Reshaping a minibinder against Legionella Lpg0260

The target was an Lpg0260 family Dot/Icm T4SS effector from Legionella, possibly just one domain of it.

Target sequence: MFGFFNDYKQYITLRNFAVVYNGLTGLAVLYSLWNNPEADPSEYVIDISIHALTAITLMCKQAPESVKAVAMALNTYRGFDALFKAITSLPSTIPGIANAVDALNHRFNFKELEKLGNEEEVEPRSAVQHTM

Starting binder: DEEKERYERLIKRANRLKDKKDELFKELVKIIRELFKLFEEEDDDDGDDDDDDDDDDDDKEILKQAKRVFRKMDELHDEAIDNFLEAVDVLADD

Modelled complex:
């Protein structure tokens, strides 16, 4: 029993997890938008765009620096807004935790995008170097 | 009442951090616009134009500015996380 969780750690890379998480989250937000036509669509569209852009950017090793910067900026902005919402909604436990989780997810996305950008900067040595 | 006053201070700090974040984000938007301009002009740059020197470093400078702003936002985010954790502590003491 106790080995189950340790075995699964070996198969999960943080980047692959981020790609899957953001793709699924984007789809979930899209599904919620389709089922709630009275909701403010602006927040849904922004969330869908951020998660889709993040997933695509992390999937593509050769994403342009401007695209990575946009993805990083959007995750930083929304993560901060989520933290603000978390602290202001925290007396209500469920919304407070939900917003805190959202903030942690956006910060996680930012960190993975930052790692990706740093990896590409280190690759200017020659055209013969393949893959990262 | 003590805890409520402590919580109100945490909310005020969160608002100050939010204002700082908004100012940094405006700065970041300007930098990203400059990155898009450079990206359009730089499509075919293979490095042979060493003499465009009005400031060939403009590209590097804009990227460096973006990294500085991201670092400042990351520090601000850490402060916001600490503020949130303190708020959780206040509610847990209740």
């Amino acid at each position: 029993m106790f080995g189950f969780f340790n075995d699964y750690k070996q198969y999960i890379t943080l980047r692959n997890f981020a790609v899957v998480y953001n793709g699924l989250t984007g789809l979930a937000v899209l599904y919620s938008l389709w089922n709630n036509p009275e909701a403010d669509p602006s927040e849904y569209v922004i969330d869908i765009s951020i998660h889709a852009l993040t997933a695509i950017t992390l999937m593509c090793k050769q994403a342009p620096e401007s695209v990575k910067a946009v993805a990083m900026a959007l995750n930083t902005y929304r993560g901060f807004d989520a933290l603000f919402k978390a602290i202001t909604s925290l007396p209500s436990t469920i919304p407070g935790i939900a917003n805190a989780v959202d903030a942690l997810n956006h910060r996680f996305n930012f960190k993975e995008l930052e790692k990706l950008g740093n990896e590409e900067e280190v690759e200017p040595r020659s055209a013969v170097q393949h893959t990262m | 009442d003590e805890e409520k006053e402590r919580y109100e201070r945490l909310i005020k700090r969160a608002n100050r951090l939010k204002d700082k974040k908004d100012e940094l984000f405006k700065e970041l938007v300007k930098i990203i616009r400059e990155l898009f301009k450079l990206f359009e002009e730089e499509d075919d740059d293979d490095g042979d134009d060493d003499d465009d020197d009005d400031d060939d470093d403009d590209d590097k400078e804009i990227l460096k500015q973006a990294k500085r702003v991201f670092r400042k936002m990351d520090e601000l985010h850490d402060e916001a996380i600490d503020n949130f954790l303190e708020a959780v502590d206040v509610l847990a003491d209740d």

Every structure and change in binding described here came from a model's prediction of the interface, and none was measured.

We begin with a mutant that had arginine in place of the binder's Lys67 and tryptophan in place of its Phe84. Predicted affinity was lower than for the parent, our best design so far. Lys67 had formed a salt bridge with target Glu121, and Phe84 had nestled among target Ala86, Ile87, Leu90 and Ala100. Tryptophan may have been too bulky there, but the model could not place this mutant reliably, and either replacement could have been responsible.

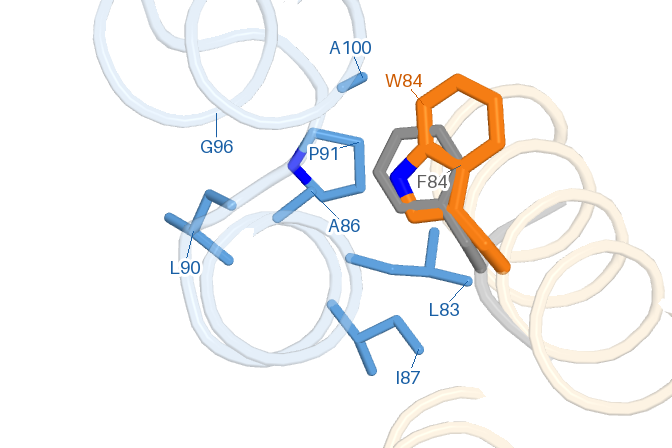
Tryptophan in place of binder Phe84 near target Ala86, Ile87, Leu90 and Ala100, with the old side chain gray, the new one orange and target residues blue. In every panel, a dashed line is a polar contact in that particular model; only those that persist from model to model count as bonds in the text.

Threonine in place of binder Val88 gave a poorer predicted binder, with no dependable pose. Valine had only grazed target Leu90, so the contacts explained little, though a hydroxyl may have suited that greasy neighbor less than a methyl.

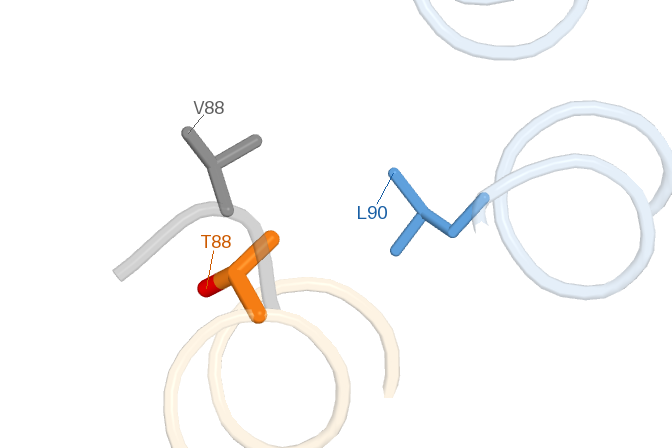
Threonine in place of binder Val88, beside target Leu90.

With arginine in place of Leu10 and alanine in place of Leu17, the binder was far less likely to bind, by the model. These first-helix leucines had brushed target Ile87 and rested on target Phe80, respectively. No convincing complex emerged, and the cause could have been the added charge, the lost bulk or both.

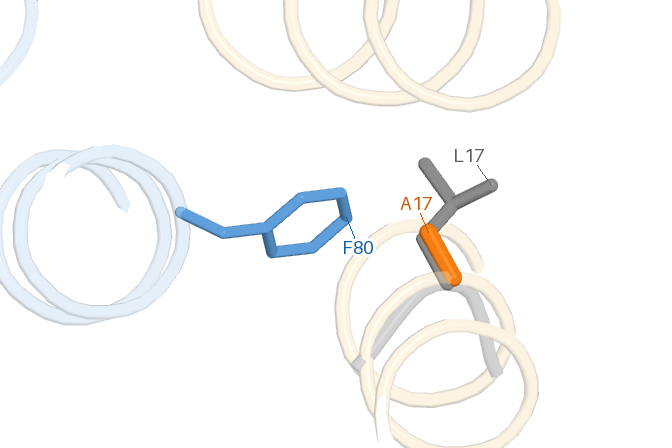
Alanine in place of binder Leu17 near target Phe80, with the mutant laid onto the parent's pose.

Phenylalanine in place of binder Leu17, together with alanine in place of Leu91, was disfavored by the calculation. The leucines had lain against target Phe80 and Leu90, respectively. One hydrophobic side chain grew while the other shrank, and the uncertain pose left their effects unresolved.

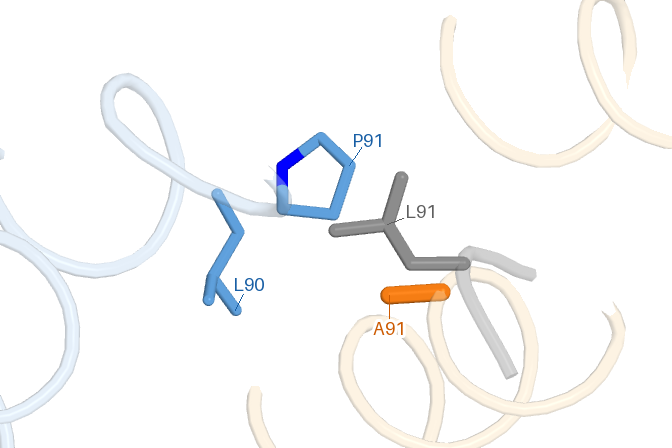
Alanine in place of binder Leu91, near target Leu90 and Pro91.

Next came phenylalanine in place of the binder's Tyr7 and lysine in place of its Leu17. Predicted affinity was much lower, and the docking unreliable. Tyr7 had touched target Pro91 and hydrogen-bonded to the backbone of target Ile87. This mutant removed its hydroxyl and also put a charge where leucine had met target Phe80.

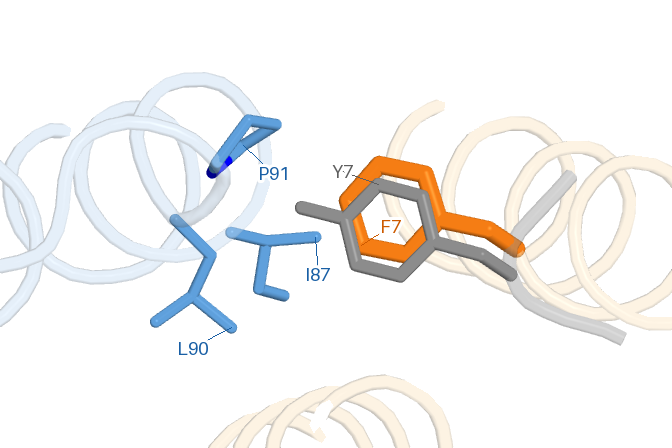
Phenylalanine in place of binder Tyr7, near target Ile87, Leu90 and Pro91.

On its own, phenylalanine in place of Tyr7 made a poorer predicted binder, again without a trustworthy pose. That suggested the hydroxyl's bond to the target backbone mattered in this parent. The previous mutant's steeper drop implied an additional cost from lysine at binder position 17.

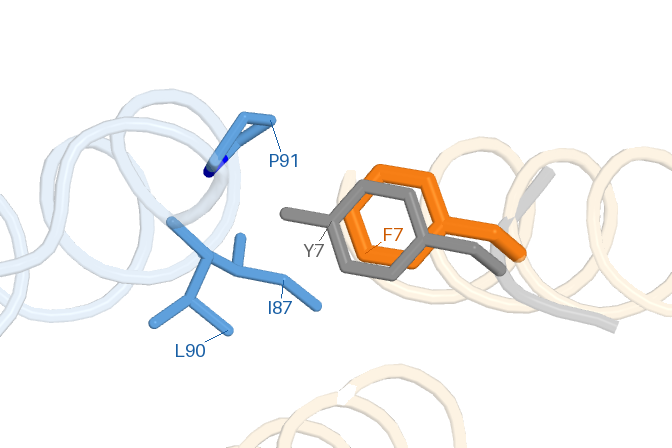
The single replacement of binder Tyr7 by phenylalanine, with target Ile87, Leu90 and Pro91.

Alanine in place of binder Asp74 left the design less likely to bind, by the model. On the second helix, this aspartate had paired with target Arg107 and Lys111 while touching target Phe110. The mutant's placement was uncertain, but alanine cannot form salt bridges, which probably explained the loss.

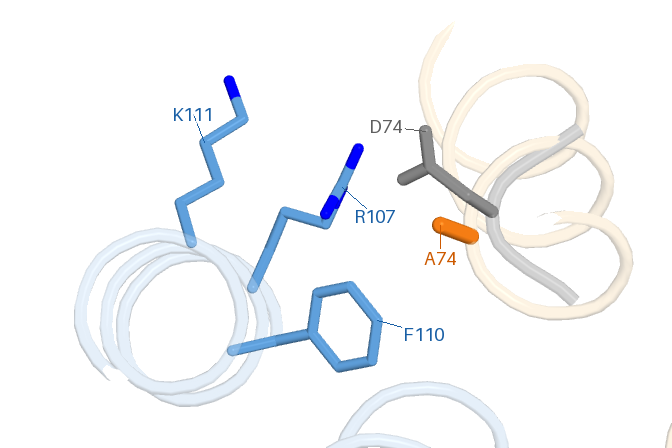
Alanine in place of binder Asp74, facing target Arg107, Phe110 and Lys111.

Tyrosine in place of binder Asn15 gave a far better predicted binder. Both side chains lay against target Phe84, but an aromatic ring presumably covered it better than a small polar amide. Elsewhere, the binder's Tyr7 moved its backbone hydrogen bond from target Ile87 to Leu90, and its Phe84 reached target Leu83, while contacts with target Thr88 and Pro91 were lost. This mutant became the parent.

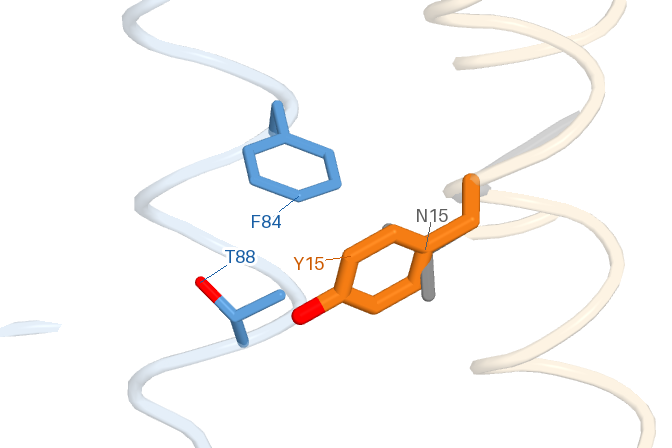
Tyrosine in place of binder Asn15, beside target Phe84 and Thr88.

On that background, phenylalanine in place of binder Asn83 was strongly disfavored by the calculation. The asparagine had made only glancing contact with target Ile87. A large ring may have crowded the spot, though no reliable structure was available to show it.

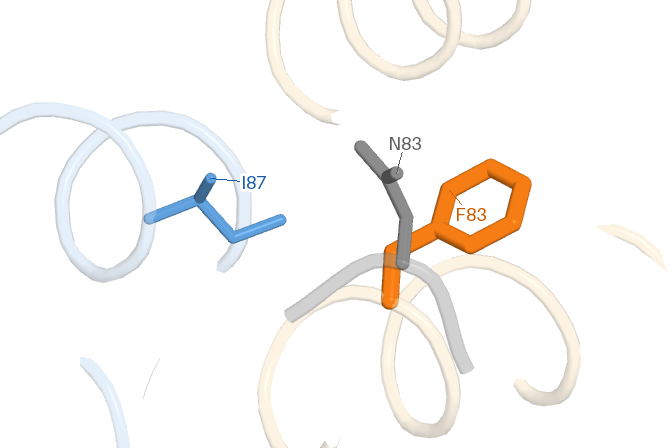
Phenylalanine in place of binder Asn83, near target Ile87.

Predicted affinity was also much lower with tyrosine in place of binder Ala87. The alanine's methyl had sat directly against target Ile87. The model found no settled arrangement, plausibly because the two chains approached too closely there to admit a ring.

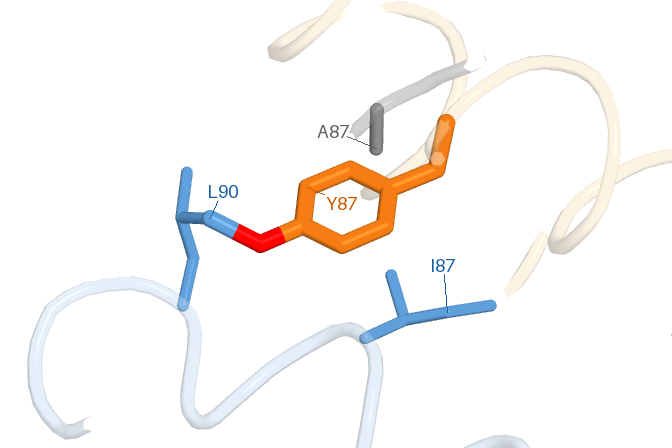
Tyrosine in place of binder Ala87, near target Ile87 and Leu90.

Leucine in place of binder Asn83 produced a much poorer predicted binder. Leucine did pack against target Ile87, and contacts with target Thr88 and Pro91 returned. However, binder Ala87 lost its hold on that isoleucine, and binder Tyr7 lost its hydrogen bond. As with phenylalanine, a bigger hydrophobe here may have disturbed the neighboring fit.

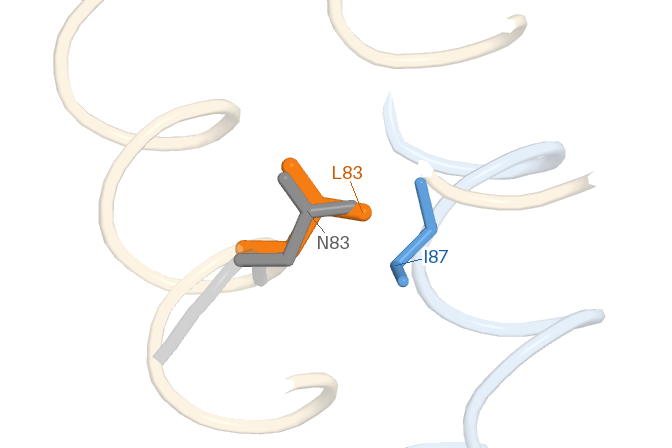
Leucine in place of binder Asn83, beside target Ile87.

A mutant combining isoleucine in place of binder Lys18 with leucine in place of Asn83 was far less likely to bind, by the model, and had no credible pose. Lys18 had leaned on target Phe84. Since the leucine alone had already been so costly, we learned little about the isoleucine.

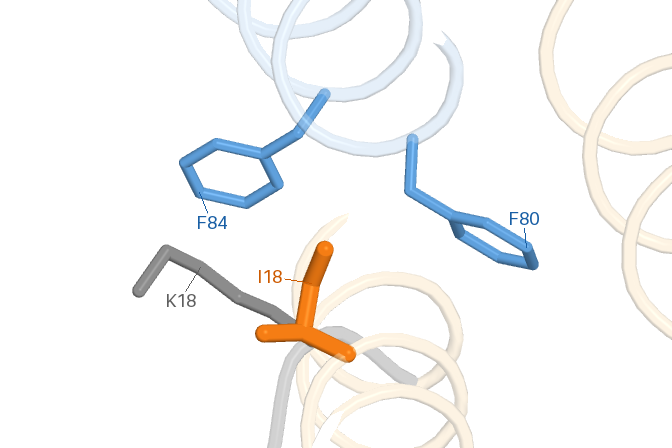
Isoleucine in place of binder Lys18, near target Phe80 and Phe84.

With leucine in place of binder Phe70, predicted affinity was about the same. Leucine met the same target residues, Ala69, Met72, Ala73 and Phe110, suggesting that this patch did not require a ring. Other contacts came and went, including a loss of the binder's Tyr7 hydrogen bond. The parent was retained.

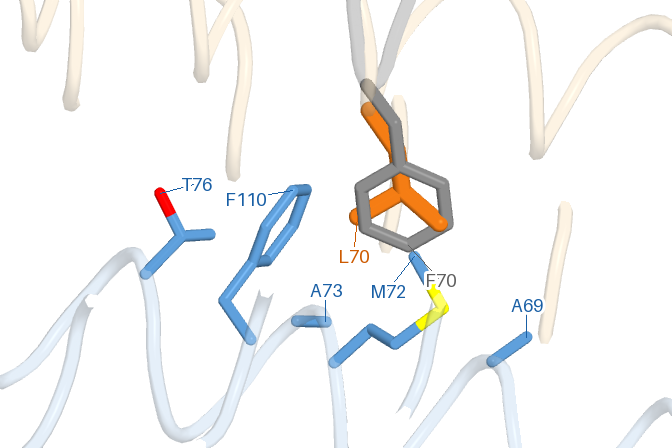
Leucine in place of binder Phe70, among target Ala69, Met72, Ala73 and Phe110.

Tryptophan in place of binder Tyr15 was neither favored nor disfavored by the calculation. It still covered target Phe84, so either aromatic side chain seemed to serve. Tyrosine stayed.

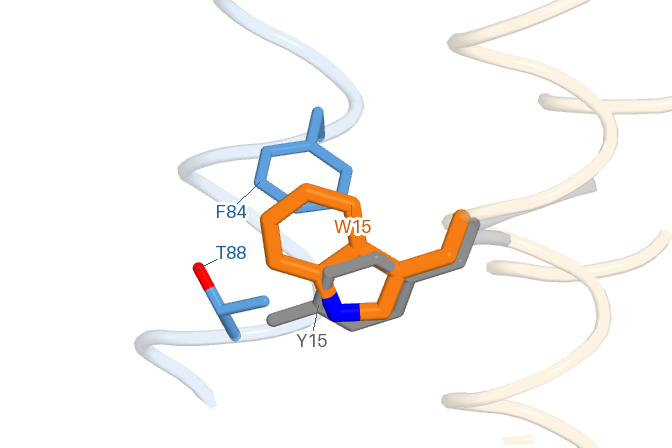
Tryptophan in place of binder Tyr15, beside target Phe84 and Thr88.

Tyrosine in place of binder Phe70 yielded a poorer predicted binder. The ring kept its partners, but despite some new contacts elsewhere, the binder's Phe25, Ile32 and Phe36 lost touch with target Ala73, Ala69 and Ser66, respectively. Since leucine had been tolerated, the hydroxyl probably fitted badly in this nonpolar patch and shifted the neighboring helix.

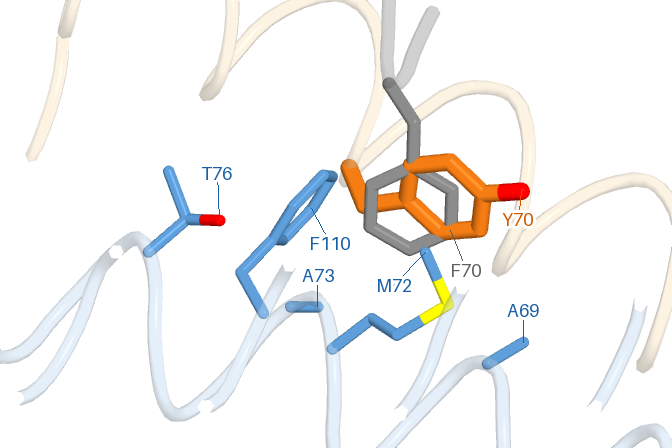
Tyrosine in place of binder Phe70, among target Ala69, Met72, Ala73 and Phe110.

Then came phenylalanine in place of the binder's Lys21 and glutamate in place of its Asp22. Predicted affinity was higher. Phenylalanine kept lysine's contacts with target Tyr77 and Phe80 and added Thr76. Where aspartate had scarcely reached Tyr77, the longer glutamate lay against it and formed a hydrogen bond. Either replacement could have supplied the gain, and both were carried forward in the new parent.

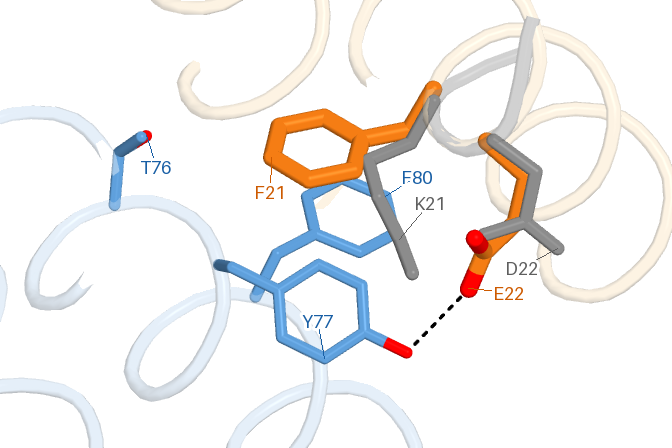
Phenylalanine and glutamate in place of binder Lys21 and Asp22, with target Thr76, Tyr77 and Phe80.

Arginine in place of binder Lys18 was about as likely to bind as the parent, by the model. Both long, positively charged side chains stretched along target Phe80 and Phe84, and the lysine was kept.

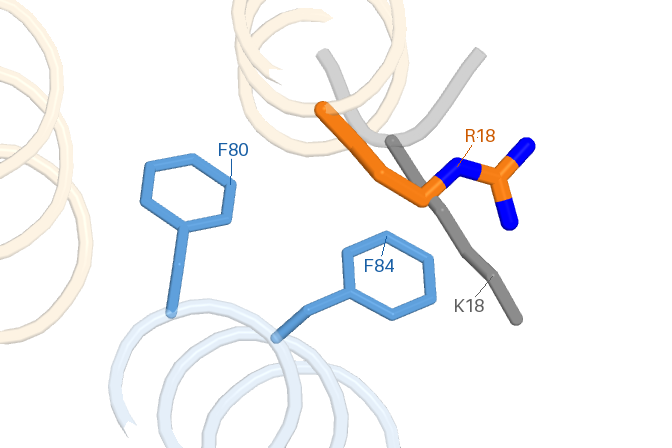
Arginine in place of binder Lys18, beside target Phe80 and Phe84.

Glutamate in place of binder Phe39 left predicted affinity essentially unchanged. The ring had rested on target Pro64 and Ser66. Glutamate gave up the proline but hydrogen-bonded to the backbone of target Glu65 and Ser66 and to the serine's side chain. Polar bonds apparently offset the lost packing, and the replacement was not adopted.

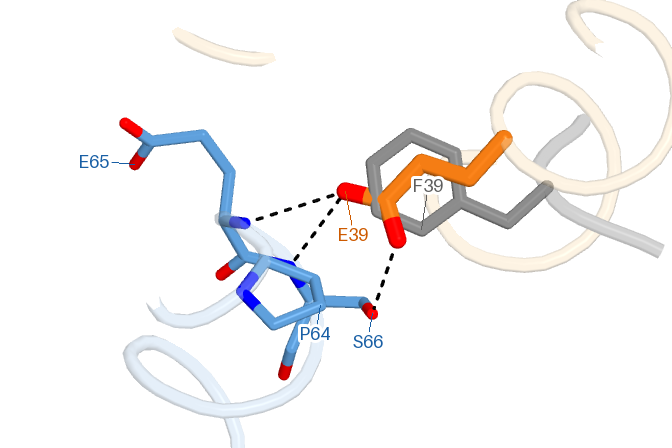
Glutamate in place of binder Phe39, near target Pro64, Glu65 and Ser66.

Phenylalanine in place of binder His77, with valine in place of Ile81, made a comparable predicted binder. Phenylalanine added target Leu83 to histidine's contacts with Gly79, Phe80 and Arg107. The shorter valine lost isoleucine's contact with target Arg107 and only skimmed Leu83. The effects may have canceled, and the parent stood.

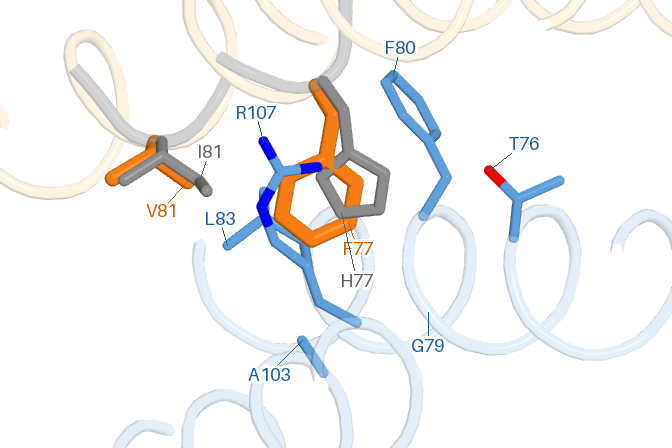
Phenylalanine and valine in place of binder His77 and Ile81, with target Gly79, Phe80, Leu83 and Arg107.

The best design overall therefore carried tyrosine in place of Asn15, phenylalanine in place of Lys21 and glutamate in place of Asp22. It was a far better predicted binder than the starting design, with a confidently modelled interface.

Final binder: DEEKERYERLIKRAYRLKDKFEELFKELVKIIRELFKLFEEEDDDDGDDDDDDDDDDDDKEILKQAKRVFRKMDELHDEAIDNFLEAVDVLADD

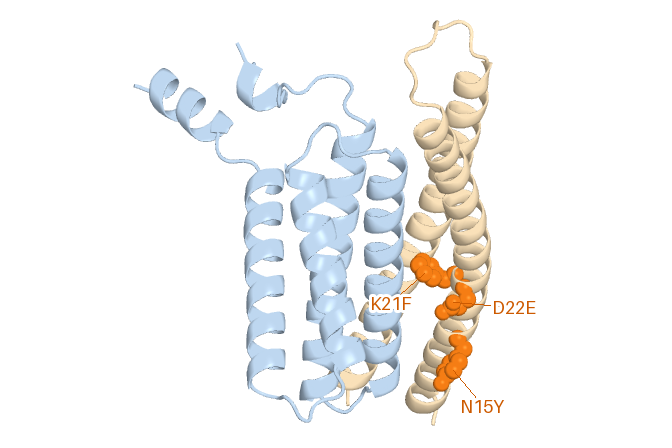
The whole final complex, with the target pale blue, the binder pale orange and the side chains that differ from the start as orange spheres.

So what did this target want? The predictions favored covering its helical aromatic residues, above all Phe84 with tyrosine or tryptophan at binder position 15. They also favored the binder pair Phe21 and Glu22 against target Tyr77 and Phe80, with lysine or arginine alongside at 18. Binder position 70 suited a nonpolar phenylalanine or leucine, and position 74 an acid facing target Arg107 and Lys111. The binder's Phe25, Leu28, Ile32 and Phe36 supplied further hydrophobic packing, though they were never varied, while position 39 accepted either a ring or a hydrogen-bonding acid.

The calculations were least forgiving around target Ile87 and Leu90. There they favored keeping the binder's Tyr7, Asn83, small Ala87 and Val88, and every mutant that altered its Leu17, Phe84 or Leu91 also fared worse, though always with a second replacement. The changes to avoid, by the model, were bulky side chains at binder positions 83 and 87, a hydroxyl at 70 or 88, and loss of the hydroxyl at 7 or the acid at 74.